Mutations in a minibinder against a DUF5334 family protein

The target was a DUF5334 family protein from Desulfovibrionaceae: MRNMLLAMVMVIFWGGVAHAWSGYDQERGADVEIDKGNLVRPGETIEIYDYSDGQYKDVDVEDVRATRYGVEVEVYDGDAGEYRVLEMED

The starting binder, which served as the initial working design, was: ESALEERFAEEKPGVLRFMLKQMIKSGEADDPEETAAILRKDMLILAQRRLKKIKDPEERAAFIRVYERFEASFDEKFDKIREEVLAELAQ

The two are predicted to dock like this:
Amino acid sequence: MRNMLLAMVMVIFWGGVAHAWSGYDQERGADVEIDKGNLVRPGETIEIYDYSDGQYKDVDVEDVRATRYGVEVEVYDGDAGEYRVLEMED
Amino acid sequence: ESALEERFAEEKPGVLRFMLKQMIKSGEADDPEETAAILRKDMLILAQRRLKKIKDPEERAAFIRVYERFEASFDEKFDKIREEVLAELAQ
């Protein structure tokens, strides 16, 4: 019981690390990561880690598209003032 | 025209699967009926946003026909995809 509670606290404390969704921004030539605590849904603002500049930033989910090769998420990056397309890993 | 519909038809189940899988992995999908209602609304929002970007009348019509067919069978598709995702994650 006590050990399970401690494990739950540790998972909550580290919850952003365990289940990152990996993606790639081809235009910038860099990976991005979306932590488990972010759900990619239309109208949601999500936090990404952007390997192009090594920064966390908030982006707004605009569209989610799927092809036979994978899923593309279109986001608006308010810091850059532009839309970006993230090719999500399966 | 048939090629356009085929292209659009491949997208809808894939988007639903992606969104459902992330909700299940995040522990946000405990109630199947509530989850289906959430995703049905999300799929509508995505369709509306995509349709605003499609200018060609033939493409718009094809997109609408595909969306309407998808929506008409949403519960069946949701249940099937949910079973598939749960089986995949149980491995």

Nothing was measured; all structures and effects on binding are computed predictions.

The predicted outcome of I45F for engagement of the target was a loss. I45, in the binder's second helix, rested against target P42. Phenylalanine kept that contact, but binder R49 lost its hydrogen bond to the backbone of target V61, suggesting that the ring disturbed its neighbor one helical turn away.

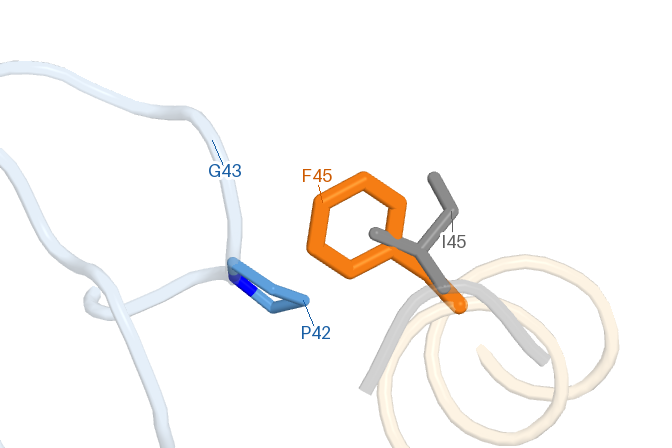
I45F beside target P42 and G43, with the old side chain gray, the new one orange and target residues blue. Only one of the repeated predictions is pictured each time, with dashes for its possible hydrogen bonds; a bond that most other predictions lack is treated as absent in the text.

The E11V mutant was predicted to bind far more loosely than the working design. E11, in the first helix, only grazed target A66, yet valine left the binder without a reliable placement. So faint a contact does not explain the loss, although the glutamate's charge may have mattered near target R65.

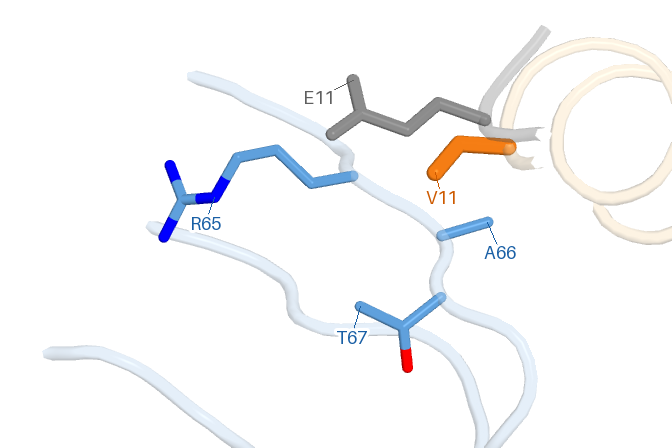
E11V laid onto the earlier pose, with target R65, A66 and T67.

With R50A, predicted binding weakened sharply, and no convincing complex emerged. R50, in the second helix, had only brushed target D63 and R65. Its positive charge may have complemented this largely acidic strand, but the contacts offered little explanation.

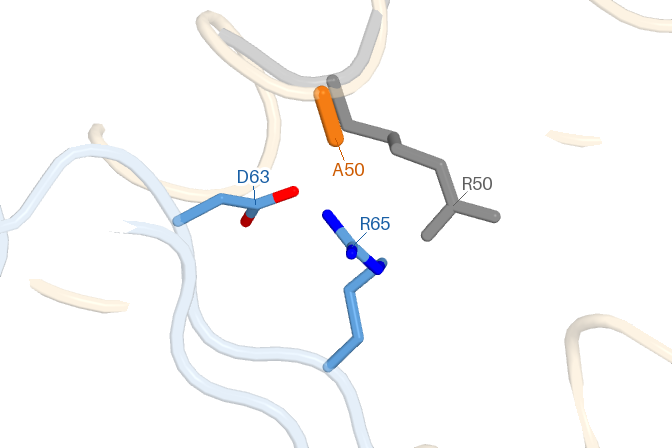
R50A laid onto the earlier pose, with target D63 and R65.

In this binder, K21Y reduced predicted binding. The first-helix lysine lay just within reach of target W21, and tyrosine found no lasting partner. Binder F18 also parted from target M88, and binder M23 from target L39, hinting at a small adjustment of the helix.

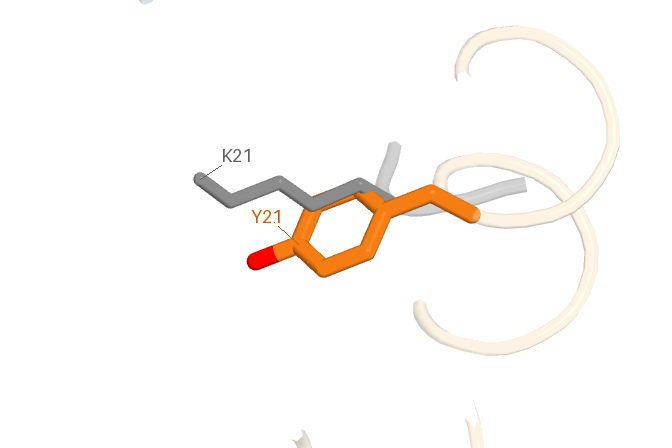
K21Y, with no target residue near enough to be drawn.

The modelled outcome of R49Y was a large loss. Binder R49 lay against target P42, hydrogen-bonded to the backbone of target V61 and E62, and formed a salt bridge with E62. With tyrosine, the binding geometry became uncertain. A rigid, neutral ring probably could not replace a flexible cation with several hydrogen-bond donors.

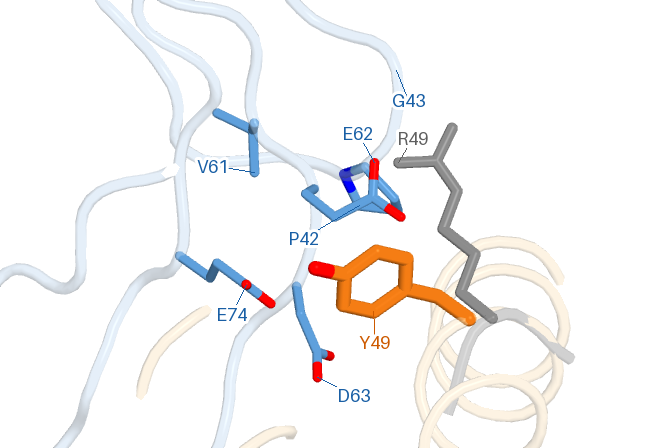
R49Y laid onto the earlier pose, with target P42, G43, V61, E62, D63 and E74.

The V15G mutant was expected to be a much looser binder than the working design. V15, in the first helix, sat against target V64, R65 and A66, and the glycine mutant had no dependable pose. Glycine removes the side chain and tends to destabilize helices, and either effect could have contributed.

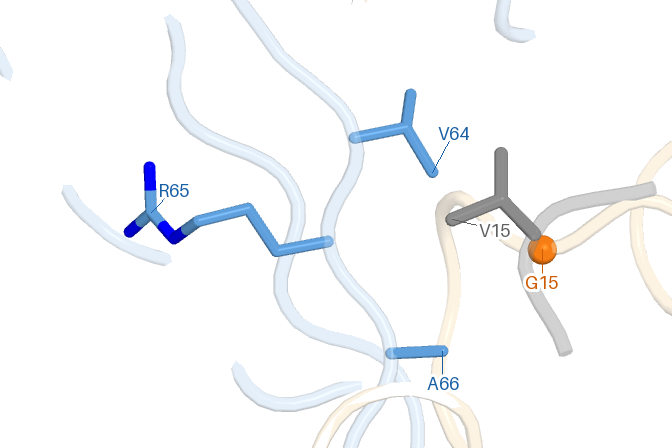
V15G laid onto the earlier pose, with target V64, R65 and A66.

With Q22M, computed binding fell steeply. Q22, in the first helix, touched target W21, L39 and V40 and hydrogen-bonded to the V40 backbone. The mutant could not be placed with confidence. Methionine has similar reach but lacks the amide, so the loop's exposed backbone probably needed a polar partner.

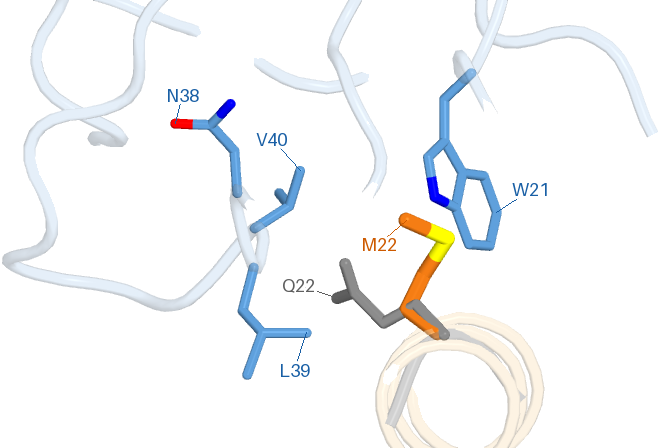
Q22M laid onto the earlier pose, with target W21, N38, L39 and V40.

V15Y greatly reduced predicted binding. Tyrosine kept the contact with target V64 but lost R65 and A66, and the binder shifted. Binder F18 left target M88, while binder M23 and E28 both left target L39. The ring was apparently too large for the space that valine had occupied.

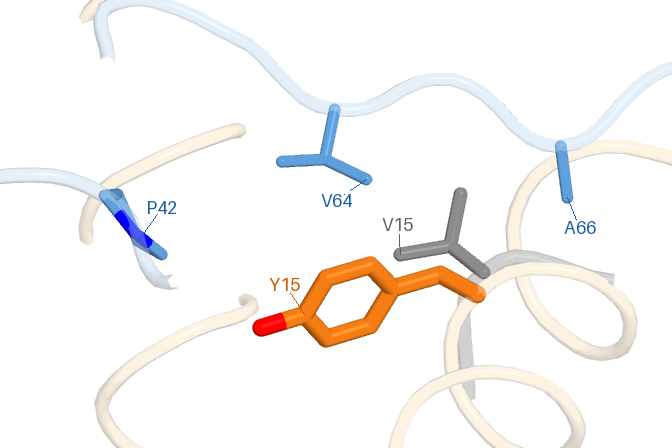
V15Y with the old binder laid onto the new pose, showing target P42, V64 and A66.

For K53Q, the predicted outcome was a large loss. K53, in the second helix, formed salt bridges with target E62 and E74, and no credible pose survived its replacement. Glutamine is polar but neutral, which suggests that this acidic pair called for a positive charge.

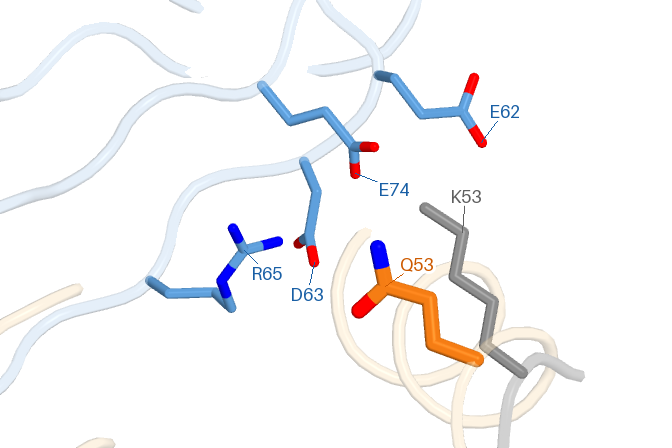
K53Q laid onto the earlier pose, with target E62, D63, R65 and E74.

The E11M mutant was modelled as far looser than the working design. Like valine, methionine left the binder's placement unresolved, although it is unbranched and suits a helix. Shape alone was therefore an unlikely cause. Both mutations removed a negative charge, a possible explanation that the marginal contact with target A66 could not confirm.

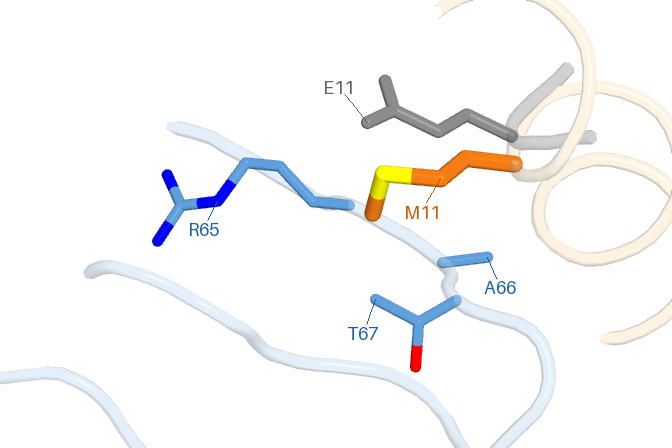
E11M laid onto the earlier pose, with target R65, A66 and T67.

With R49Q, predicted binding weakened greatly, and the complex was poorly defined. Glutamine can donate hydrogen bonds, but it is shorter than arginine and cannot form the salt bridge with target E62. Taken with R49Y, this pointed to a need for arginine's combination of charge, reach and donors.

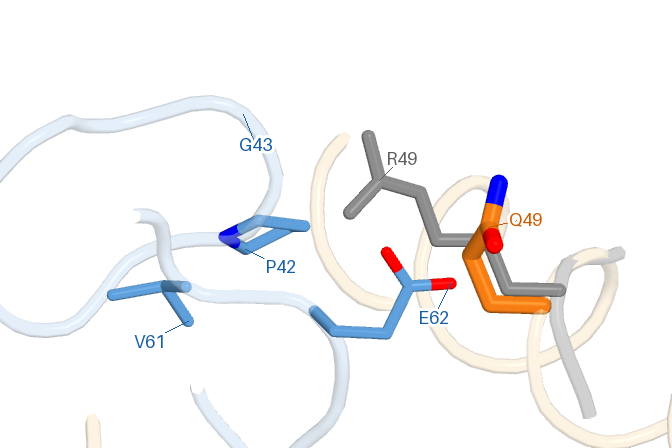
R49Q laid onto the earlier pose, with target P42, G43, V61 and E62.

In this binder, L46V sharply reduced computed binding. L46, in the second helix, nestled against target P42, D63 and V64, whereas the valine mutant had no trustworthy pose. Valine is also hydrophobic, but it probably could not reach across the same surface.

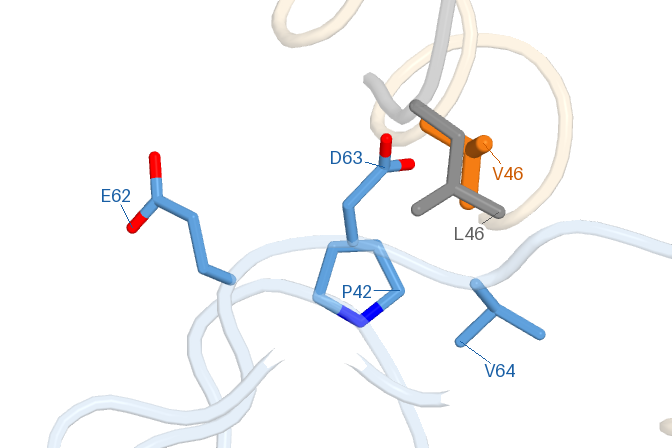
L46V with target P42, E62, D63 and V64.

The predicted outcome of V15T was an improvement, and the mutant became the working design. Threonine exchanged valine's packing against target V64, R65 and A66 for a hydrogen bond to the A66 backbone. It is close to valine in size, unlike glycine or tyrosine, and its hydroxyl plausibly satisfied the strand's backbone without crowding it. The gain came despite lost contacts between binder F18 and target M88, binder Q22 and target W21, and binder M23 and target L39. Binder R50 also moved close to the similarly charged target R65.

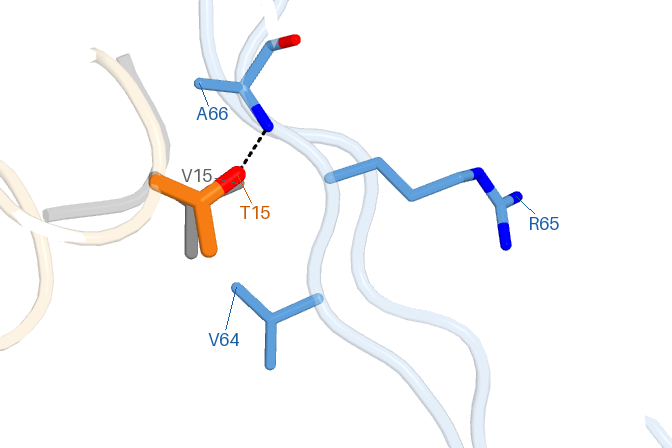
V15T with target V64, R65 and A66.

Introduced alongside T15, I45F was predicted to give a far looser binder than the working design. The ring still met target P42, and binder R49 again lost its hydrogen bond to the target V61 backbone. R49 gained a salt bridge with target E74, while binder M19 lost contact with target R41. The recurrence supported the idea that bulk at position 45 displaced R49.

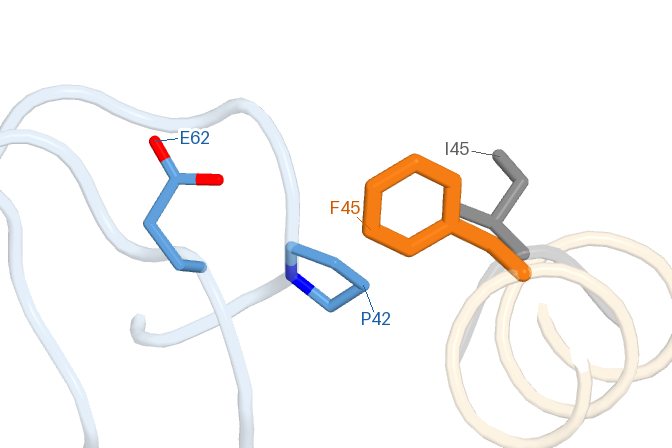
I45F with target P42 and E62.

With P13R, predicted binding improved, and this mutation joined V15T in the working design. Neither proline nor arginine at this first-helix position made a persistent contact with the target, so the contacts did not explain the gain. Removing proline may have steadied the helix, or the added positive charge may have suited an acidic target.

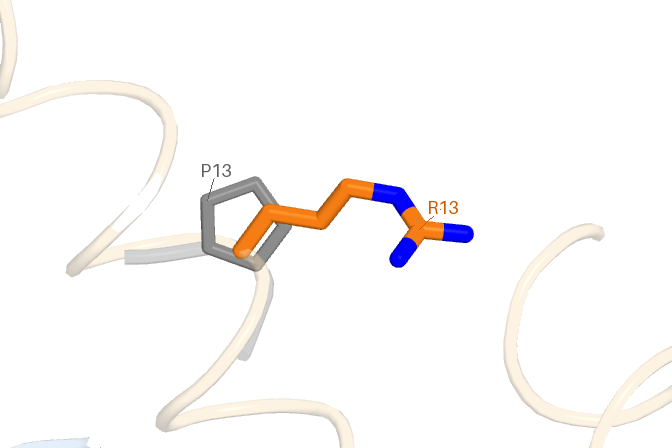
P13R, with no target residue near enough to be drawn.

In the updated binder, L46A greatly reduced predicted binding and was not kept. Leucine now touched target P42 and D63, while alanine reached only P42. Binder F18 lost contact with target V40. Binder D42 gained packing against target R41, and binder K53 moved away from the positive target R65, but neither change compensated. As with valine, the shorter side chain probably left the surface underfilled.

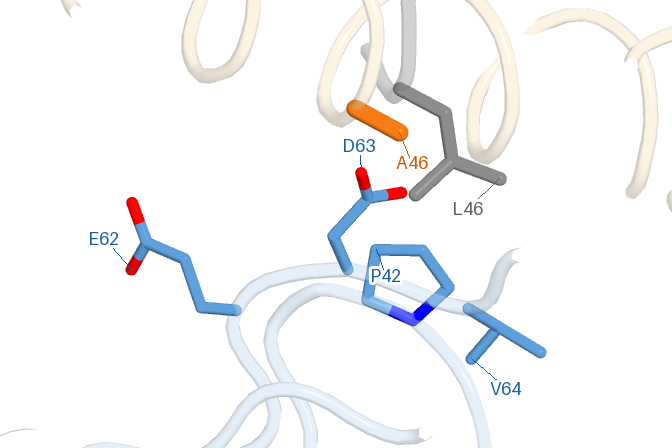
L46A with target P42, E62, D63 and V64.

The best design carried V15T and P13R, had a confidently modelled interface, and was predicted to bind far better than the start: ESALEERFAEEKRGTLRFMLKQMIKSGEADDPEETAAILRKDMLILAQRRLKKIKDPEERAAFIRVYERFEASFDEKFDKIREEVLAELAQ

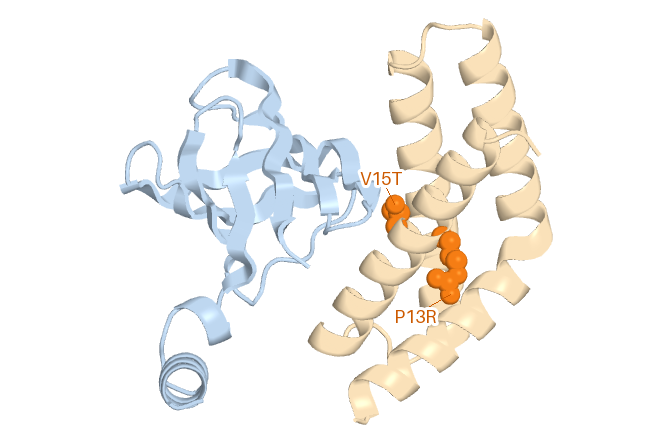
The whole final complex, with the target pale blue, the binder pale orange and the changed side chains as orange spheres.

Against this target, the predictions favored a binder whose first helix paired polar side chains with exposed backbone: a small threonine at position 15 for target A66, and glutamine at 22 for target V40. Between them, binder F18 covered target W21, V40, V64 and V71, and binder M19 lay against target R41, although neither was mutated.

On the second helix, the predictions favored isoleucine at 45 and leucine at 46 around target P42, arginine at 49 for target E62 and the backbone of V61 and E62, and lysine at 53 for target E74. Binder D42, also untested, formed a salt bridge with target R41. Binder E11, which ended up against target R65, and binder R50 were best retained despite their faint initial contacts, and arginine was preferred to proline at 13.

The changes to avoid, by these predictions, were aromatic rings at binder positions 15, 21, 45 and 49, glycine at 15, shorter side chains at 46, loss of the amide at 22, and neutral replacements at 11, 49, 50 and 53.